# Nanobody edits at a strand and helix of citrate lyase acyl carrier protein

This site on citrate lyase acyl carrier protein from Enterobacterales poses a mixed chemical problem. A binder must satisfy the backbone of a strand, cover glycine-containing loops, and fit a helix where charged and nonpolar side chains lie together. All structures and outcomes here are computed predictions, not measurements.

Target sequence: MTIKKGHAGTLESNDIMIFVEEKSSGFGIQIELSSIVEAQFGNAIRRTLAEEAVKAGFPDIYIKAVDKGALDCTIRARMETAIERAVSAALEER

Starting nanobody: QVQLQESGGGLVQAGSSLRLACAATGSSLIPNFMGWYRQAPGKQRGMVAIISDERKPHYADSVKGRFTISRDNAKNTVYLQMNSLKPEDTATYYCHALLEVPSGGILRLRSYWGQGTQVTVSS

Computed backbone of the complex, before any changes:
Amino acid sequence: MTIKKGHAGTLESNDIMIFVEEKSSGFGIQIELSSIVEAQFGNAIRRTLAEEAVKAGFPDIYIKAVDKGALDCTIRARMETAIERAVSAALEER
Amino acid sequence: QVQLQESGGGLVQAGSSLRLACAATGSSLIPNFMGWYRQAPGKQRGMVAIISDERKPHYADSVKGRFTISRDNAKNTVYLQMNSLKPEDTATYYCHALLEVPSGGILRLRSYWGQGTQVTVSS
């Protein structure tokens, strides 16, 4: 059984590095965030990551992110790409 | 213990409408996300519509313009109005909810699923 894993983004300024791993049914969503703007925007960033997961149809997923000040649109784009890569990698390993 | 109870499925002709409902019981907490997934025989379960506790909806492309999701937070109930039904909408529809649990600086949402309700659309 191939675990769907993917990543996107960089550790450069104004970017966010996102790792995702699909989990078994019932796990739900777990987000571990390190952000240079944690105090002011940490909750908003976590909410954006969770929203992108549910939009993509991934209700059971682990997300780890290291944010260097990414804009909301960048966060959404990187999360979408990380998920797409997780799906593509699983298909290739079948 | 949180439980999700779906209702409103059935057998209808193409072009008809159905309204699904799903009530969350066993908790007074408002789920962060509620919505519907569907699974047709031989296919993977796929997202149909999700709505946040702020009532922000998201839809799969295949149902946009035909389905409308809404929620009543006072009743912890989500509704899916399905109009202009097509045979390809035939599936078991599963209610889904994500509820936040305390996790000290980590966002943790726990996943709950209903038992499913059958929707069959004949041509």

Numbering is sequential along each chain, not by an antibody scheme. Residues belong to the nanobody unless marked as the target's, and each mutant is made from and compared with the best design so far.

## Asn32 to Asp

Changing Asn32 to Asp in CDR1 is predicted to be tolerated, without gain. Asn has no steady target contact, and Asp only grazes target Arg47, probably too lightly for the opposite charges to matter. Asn32 stays.

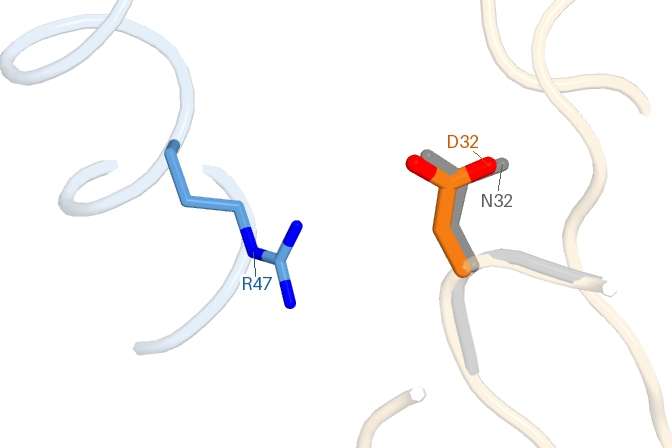
Asn32 to Asp near target Arg47, with the old side chain gray, the new one orange and target residues blue. Here and below, any dashes link polar atoms that lie close in one sampled model; the text counts only contacts that most of the models share.

## Leu107 to Tyr

Leu107 to Tyr in CDR3 is predicted to improve binding. Both residues form a backbone hydrogen bond with target Ile31 and lie against target Ile31 and Arg46. The partners are unchanged, but the broader ring may cover them more fully. Tyr107 is carried forward.

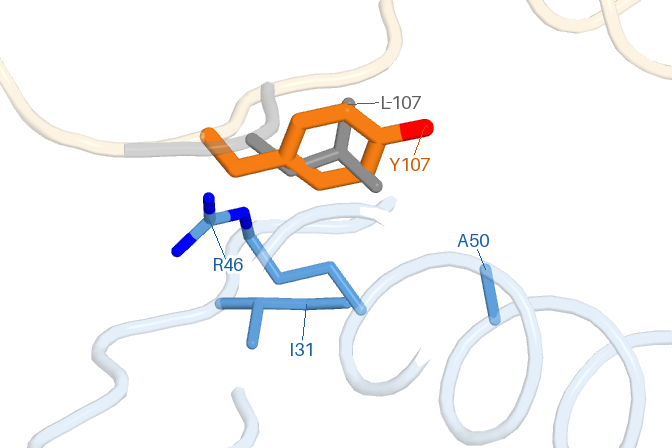
Leu107 to Tyr beside target Ile31, Arg46 and Ala50.

## Phe33 to Tyr and Ser111 to Pro

With Phe33 to Tyr in CDR1 and Ser111 to Pro in CDR3, the modelled interface improves. Ser111 touches only target Gly26, whereas Pro lies along target Gly26, Phe27 and Gly28, which may suit its compact ring. Tyr33 keeps target Val54 but gives up Phe's contacts with target Ala50 and Glu51. His58 also loses its hydrogen bond to target Glu51, and His96 leaves target Pro59. Both edits are kept, and their contributions are not separated here.

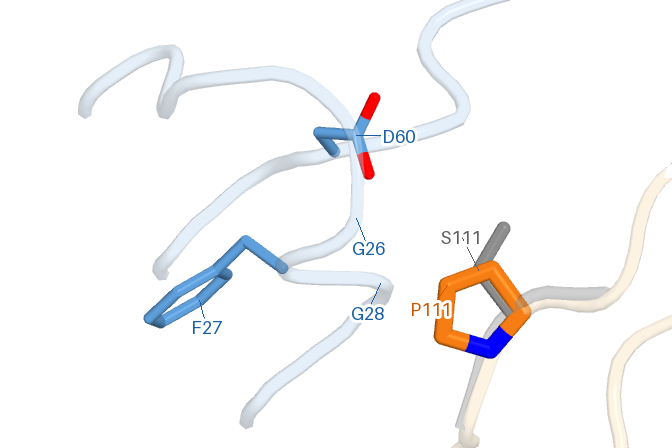
Ser111 to Pro beside target Gly26, Phe27, Gly28 and Asp60.

## Tyr33 to Arg, Ile106 to Thr and Leu109 to His

Combining Tyr33 to Arg with the CDR3 edits Ile106 to Thr and Leu109 to His is predicted to be highly damaging. No reliable binding arrangement emerges. The original residues rest on target Val54, Gln30 and Glu32, and Ile29, respectively, so more polar replacements may spoil several packing sites at once. The mutant is discarded.

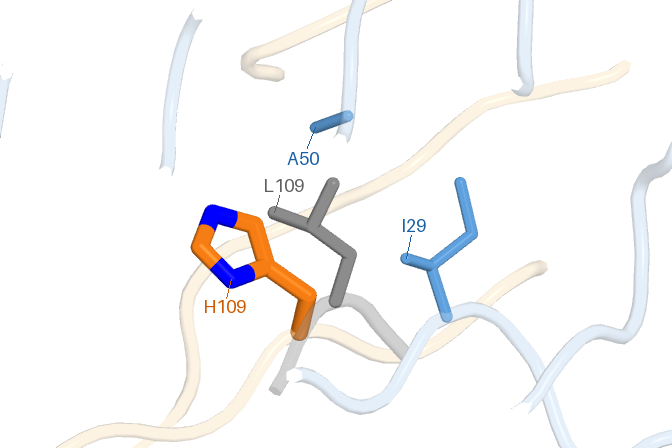
Leu109 to His, overlaid on the earlier design's pose, near target Ile29 and Ala50.

## Tyr33 to Trp, His58 to Phe and Leu109 to Pro

Tyr33 to Trp, His58 to Phe in CDR2 and Leu109 to Pro together are expected to reduce affinity sharply. The nanobody cannot be placed with confidence. Proline lacks an amide hydrogen and could disrupt the backbone pairing of residue 109 with target Ile29, although either new aromatic ring may also contribute. None of these edits is kept.

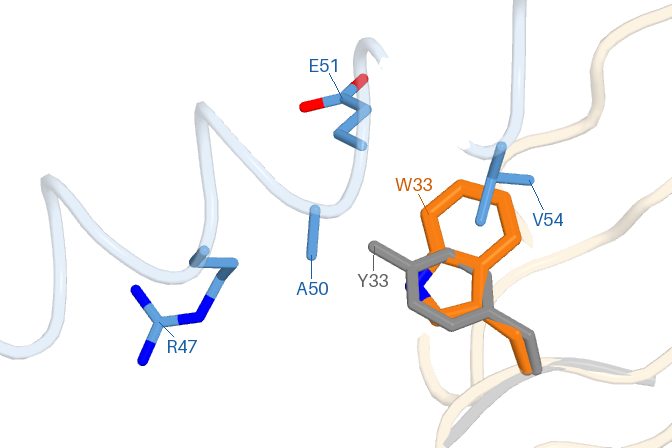
Tyr33 to Trp, overlaid on the earlier design's pose, near target Ala50, Glu51 and Val54.

## Ile50 to Phe and His58 to Arg

The CDR2 edits Ile50 to Phe and His58 to Arg are predicted to impair binding severely. Phe extends Ile's contact with target Val54 to target Glu51 and Lys55. Arg trades His's packing for a salt bridge with target Glu51, but approaches the like-charged target Arg76. Meanwhile Lys56 loses its own bridge to target Glu51, Tyr33 leaves target Val54, and Met47 leaves target Gly57. The larger side chains appear to displace existing contacts, and both are dropped.

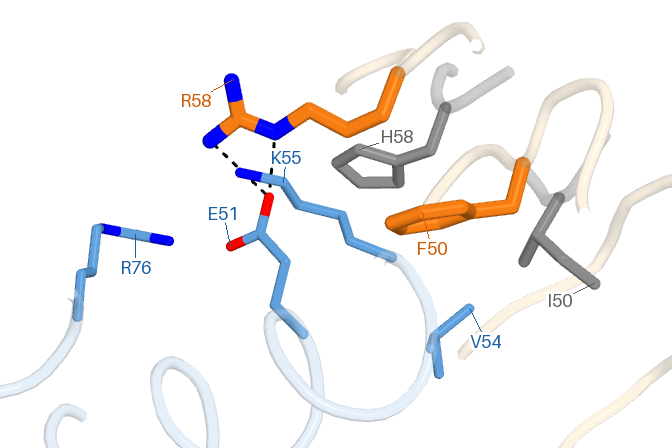
Ile50 to Phe and His58 to Arg beside target Glu51, Val54, Lys55 and Arg76.

## Pro111 to Gln

When Pro111 changes to Gln, the modelled interface deteriorates greatly. Gln hydrogen-bonds to target Asp60 but retains only Gly28 of the three target loop residues. Leu98 loses target Ile29 and Trp113 loses target Pro59, while Asp53 gains a salt bridge with target Arg47. The new polar contacts apparently cannot replace the lost packing, so Pro111 stays.

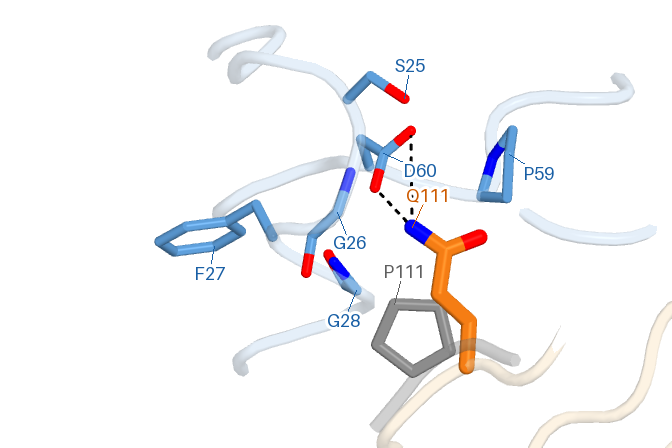
Pro111 to Gln beside target Gly26, Phe27, Gly28 and Asp60.

## Leu109 to Ile

Leu109 to Ile is predicted to be strongly damaging. Ile preserves both the backbone bond and the packing with target Ile29, but Leu98, Met47 and Ile106 lose target Ile29, Gly57 and Glu32, respectively. Tyr33 now reaches target Glu51, and Asp53 pairs with target Arg47. Branching nearer the backbone may shift how the whole nanobody sits. Leu109 is retained.

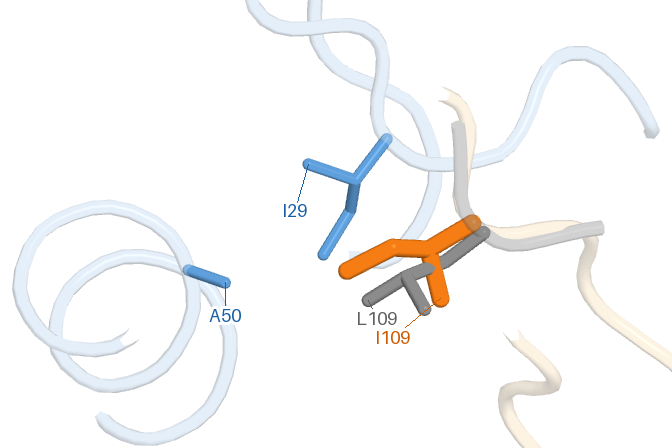
Leu109 to Ile beside target Ile29 and Ala50.

## Ile106 to Val

Ile106 to Val leaves predicted binding essentially unchanged. Both side chains rest on target Gln30 and Glu32, suggesting that the extra carbon adds little. The best design so far keeps Ile.

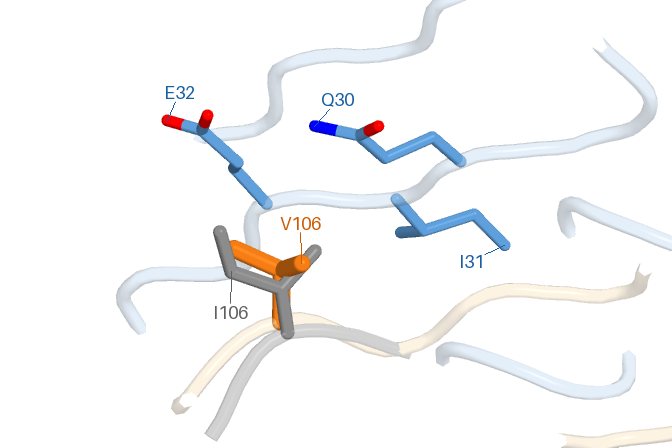
Ile106 to Val beside target Gln30, Ile31 and Glu32.

## His58 to Tyr, Leu109 to Asp and Pro111 to Arg

Making His58 to Tyr, Leu109 to Asp and Pro111 to Arg together is expected to reduce affinity greatly. The modelled complex is too uncertain to assign contacts. Charges replace nonpolar groups facing target Ile29 and the adjoining loop, a plausible cost, though no single edit can be blamed. All three are discarded.

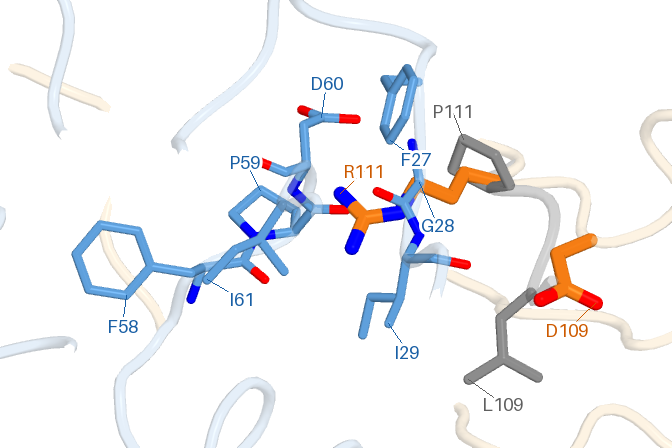
Leu109 to Asp and Pro111 to Arg, overlaid on the earlier design's pose, near target Phe27, Ile29 and Asp60.

## Arg55 to Gly

Arg55 to Gly in CDR2 is predicted to be neutral. Neither residue holds a steady target contact, which probably explains why the side chain is dispensable. Arg55 remains.

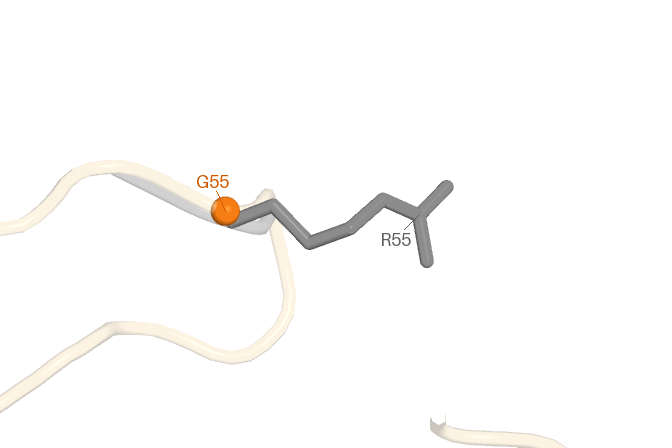
Arg55 to Gly, with no target residue close enough to be drawn.

## Tyr33 to His and Leu98 to Ile

With Tyr33 to His and the CDR3 edit Leu98 to Ile, the modelled interface deteriorates markedly. Residue 33 moves from target Val54 to Glu51, while Ile98 adds target Val54 to its contact with Ile29. Arg108 gains a hydrogen bond to target Gln30. However, framework Tyr37 and Met47 lose target Pro59 and Gly57, and the Lys56 salt bridge breaks, suggesting a poorer overall fit. Neither edit is kept.

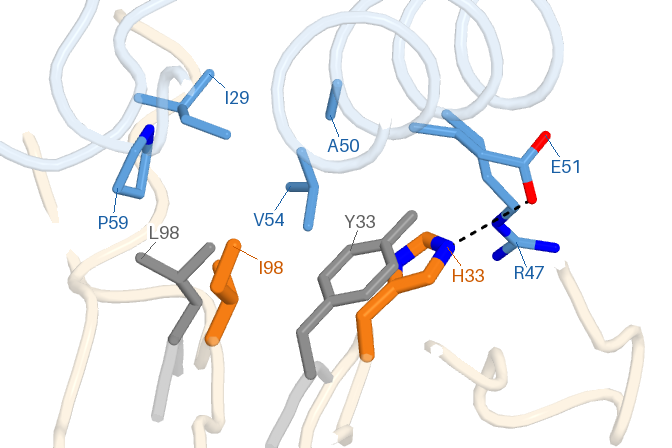
Tyr33 to His and Leu98 to Ile beside target Ile29, Glu51 and Val54.

## Tyr33 to Asn, Tyr107 to Leu and Arg108 to Met

Tyr33 to Asn, with Tyr107 to Leu and Arg108 to Met in CDR3, is predicted to impair binding heavily. Asn scarcely reaches target Val54, and Leu107 keeps the same partners but reverses an earlier gain. Met108 exchanges a hydrogen bond to the target Phe27 backbone for packing on target Gln30. Asp53 and Gly105 gain polar contacts with target Arg47 and Arg46, while Trp113 leaves target Pro59. Losing two aromatic rings is a likely cost, and the mutant is dropped.

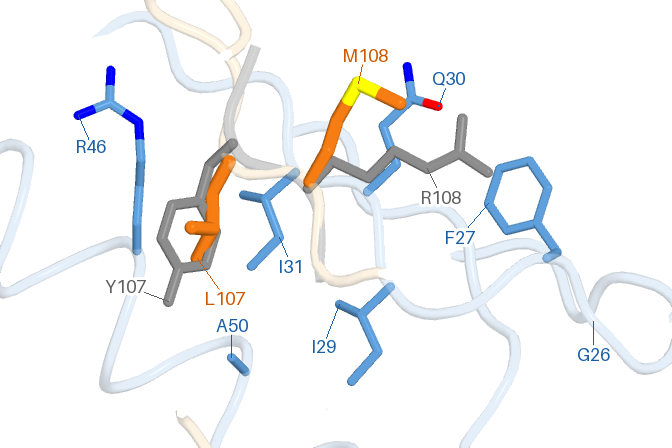
Tyr107 to Leu and Arg108 to Met beside target Phe27, Gln30, Ile31 and Arg46.

## His58 to Arg

On its own, His58 to Arg is predicted to be very damaging. His lies against target Glu51 and Lys55, whereas Arg touches only the positively charged target Lys55. Both Arg58 mutants fare poorly, with or without a salt bridge, suggesting that a long cation fits this spot badly. His58 stays.

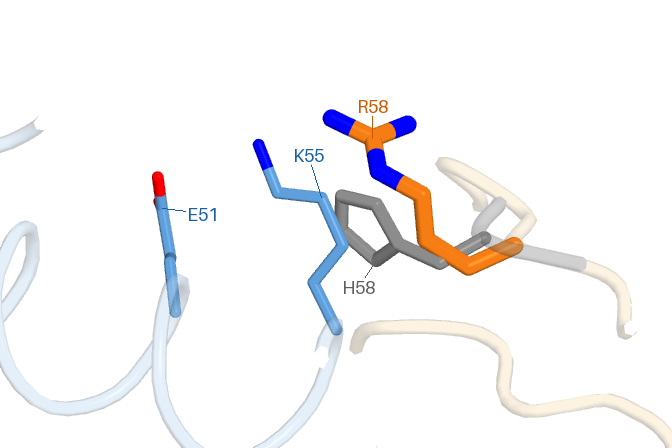
His58 to Arg beside target Glu51 and Lys55.

## Tyr33 to Ser and Pro111 to Lys

Pairing Tyr33 to Ser with Pro111 to Lys is expected to cause a large loss of affinity. No dependable pose results. Ser is probably too short to cover target Val54, and flexible Lys may not reproduce proline's fit along the target loop. Both edits are discarded.

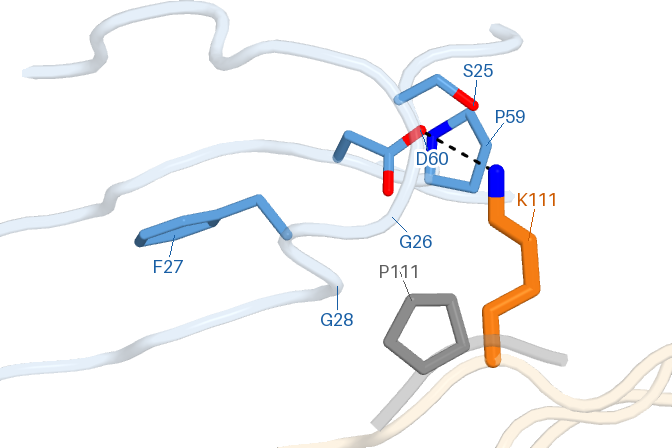
Pro111 to Lys near target Gly26, Phe27, Gly28 and Asp60.

## Pro31 to Phe, Gly104 to Pro and Arg108 to Val

Pro31 to Phe in CDR1, with Gly104 to Pro and Arg108 to Val in CDR3, is predicted to be advantageous. Positions 31 and 104 have no steady target contact before or after. Val108 gives up the hydrogen bond to target Phe27 and rests on target Gln30, while Ile106 gains target Ile31. Val favors strand geometry and Pro may stiffen the loop, but neither effect is isolated. All three are carried forward.

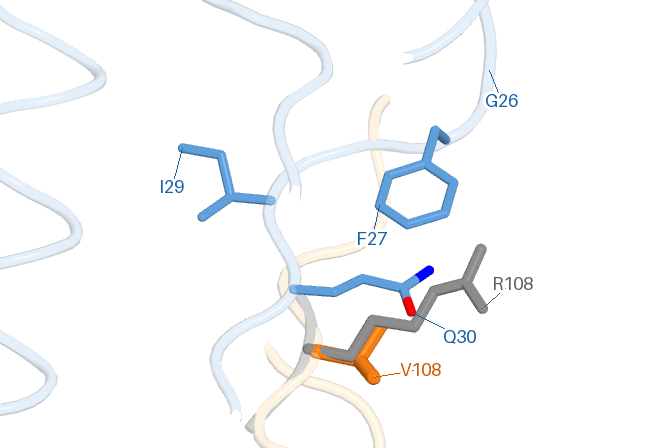
Arg108 to Val beside target Phe27, Ile29 and Gln30.

## Asp53 to Ser, Tyr107 to Val and Leu109 to Gln

Asp53 to Ser in CDR2, Tyr107 to Val and Leu109 to Gln together are predicted to impair binding greatly. Residue 53 has no steady contact either way, both backbone bonds survive, and Gln109 still touches target Ile29. Yet Val107 no longer packs against target Ile31, Ile106 loses target Gln30 and Ile31, and Leu98 loses target Ile29. Backbone pairing alone appears insufficient, and the mutant is dropped.

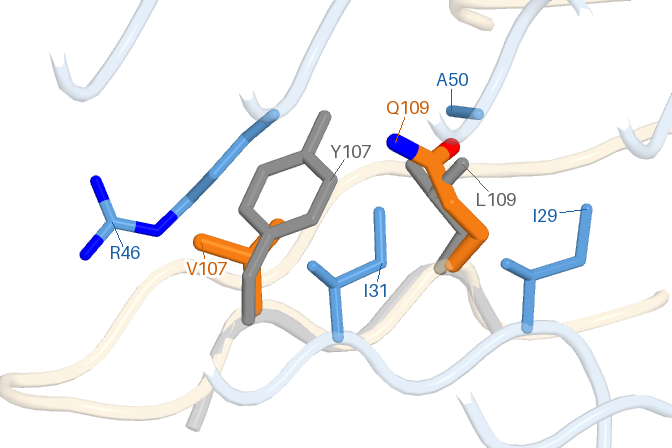
Tyr107 to Val and Leu109 to Gln beside target Ile29, Ile31 and Arg46.

## Tyr33 to Asn

Tyr33 to Asn alone is expected to reduce affinity. The shorter side chain only brushes target Val54. Ile50 gains target Lys55, but Tyr37 and Met47 lose target Gly57, and His58 loses target Glu51. A large ring here may help seat its neighbors, so Tyr33 stays.

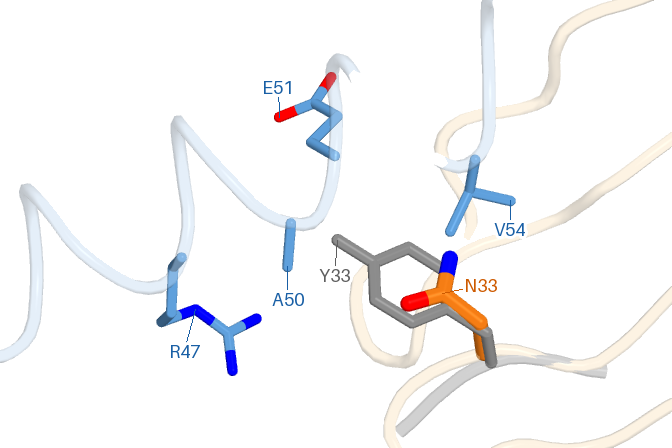
Tyr33 to Asn beside target Ala50, Glu51 and Val54.

## The final design and what the target favors

The best design overall carries Phe31, Tyr33, Pro104, Tyr107, Val108 and Pro111. Its modelled interface is confident and far better than that of the starting nanobody.

Final sequence: QVQLQESGGGLVQAGSSLRLACAATGSSLIFNYMGWYRQAPGKQRGMVAIISDERKPHYADSVKGRFTISRDNAKNTVYLQMNSLKPEDTATYYCHALLEVPSPGIYVLRPYWGQGTQVTVSS

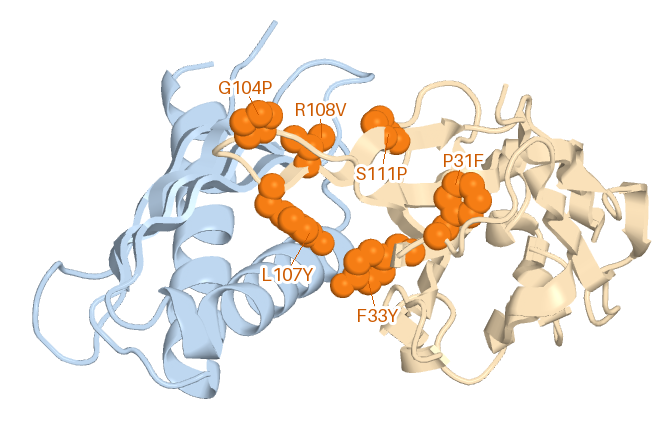
The final complex, with the target pale blue, the nanobody pale orange and side chains that differ from the start as orange spheres.

The predictions favor a CDR3 that pairs with the target strand, through the backbones of residues 107 and 109, and covers it with largely nonpolar side chains. They favor Tyr107 against target Ile31 and Arg46, Leu109 and Leu98 against target Ile29, and Pro111 along target Gly26 to Gly28. Position 106 accepts Ile or Val, and Val108 suits target Gln30, at least alongside its companion edits.

On the helix, the favored arrangement places Tyr33 and Ile50 on target Val54, His58 against target Glu51 and Lys55, and Lys56 in a salt bridge with target Glu51. Framework Tyr37, Met47 and Trp113 cover target Gly57 and Pro59.

The predictions argue against replacing Leu109, even with Ile, and against a small polar residue at 33, Arg at 58 or a long polar side chain at 111. They also disfavor trading established packing for a new hydrogen bond or salt bridge.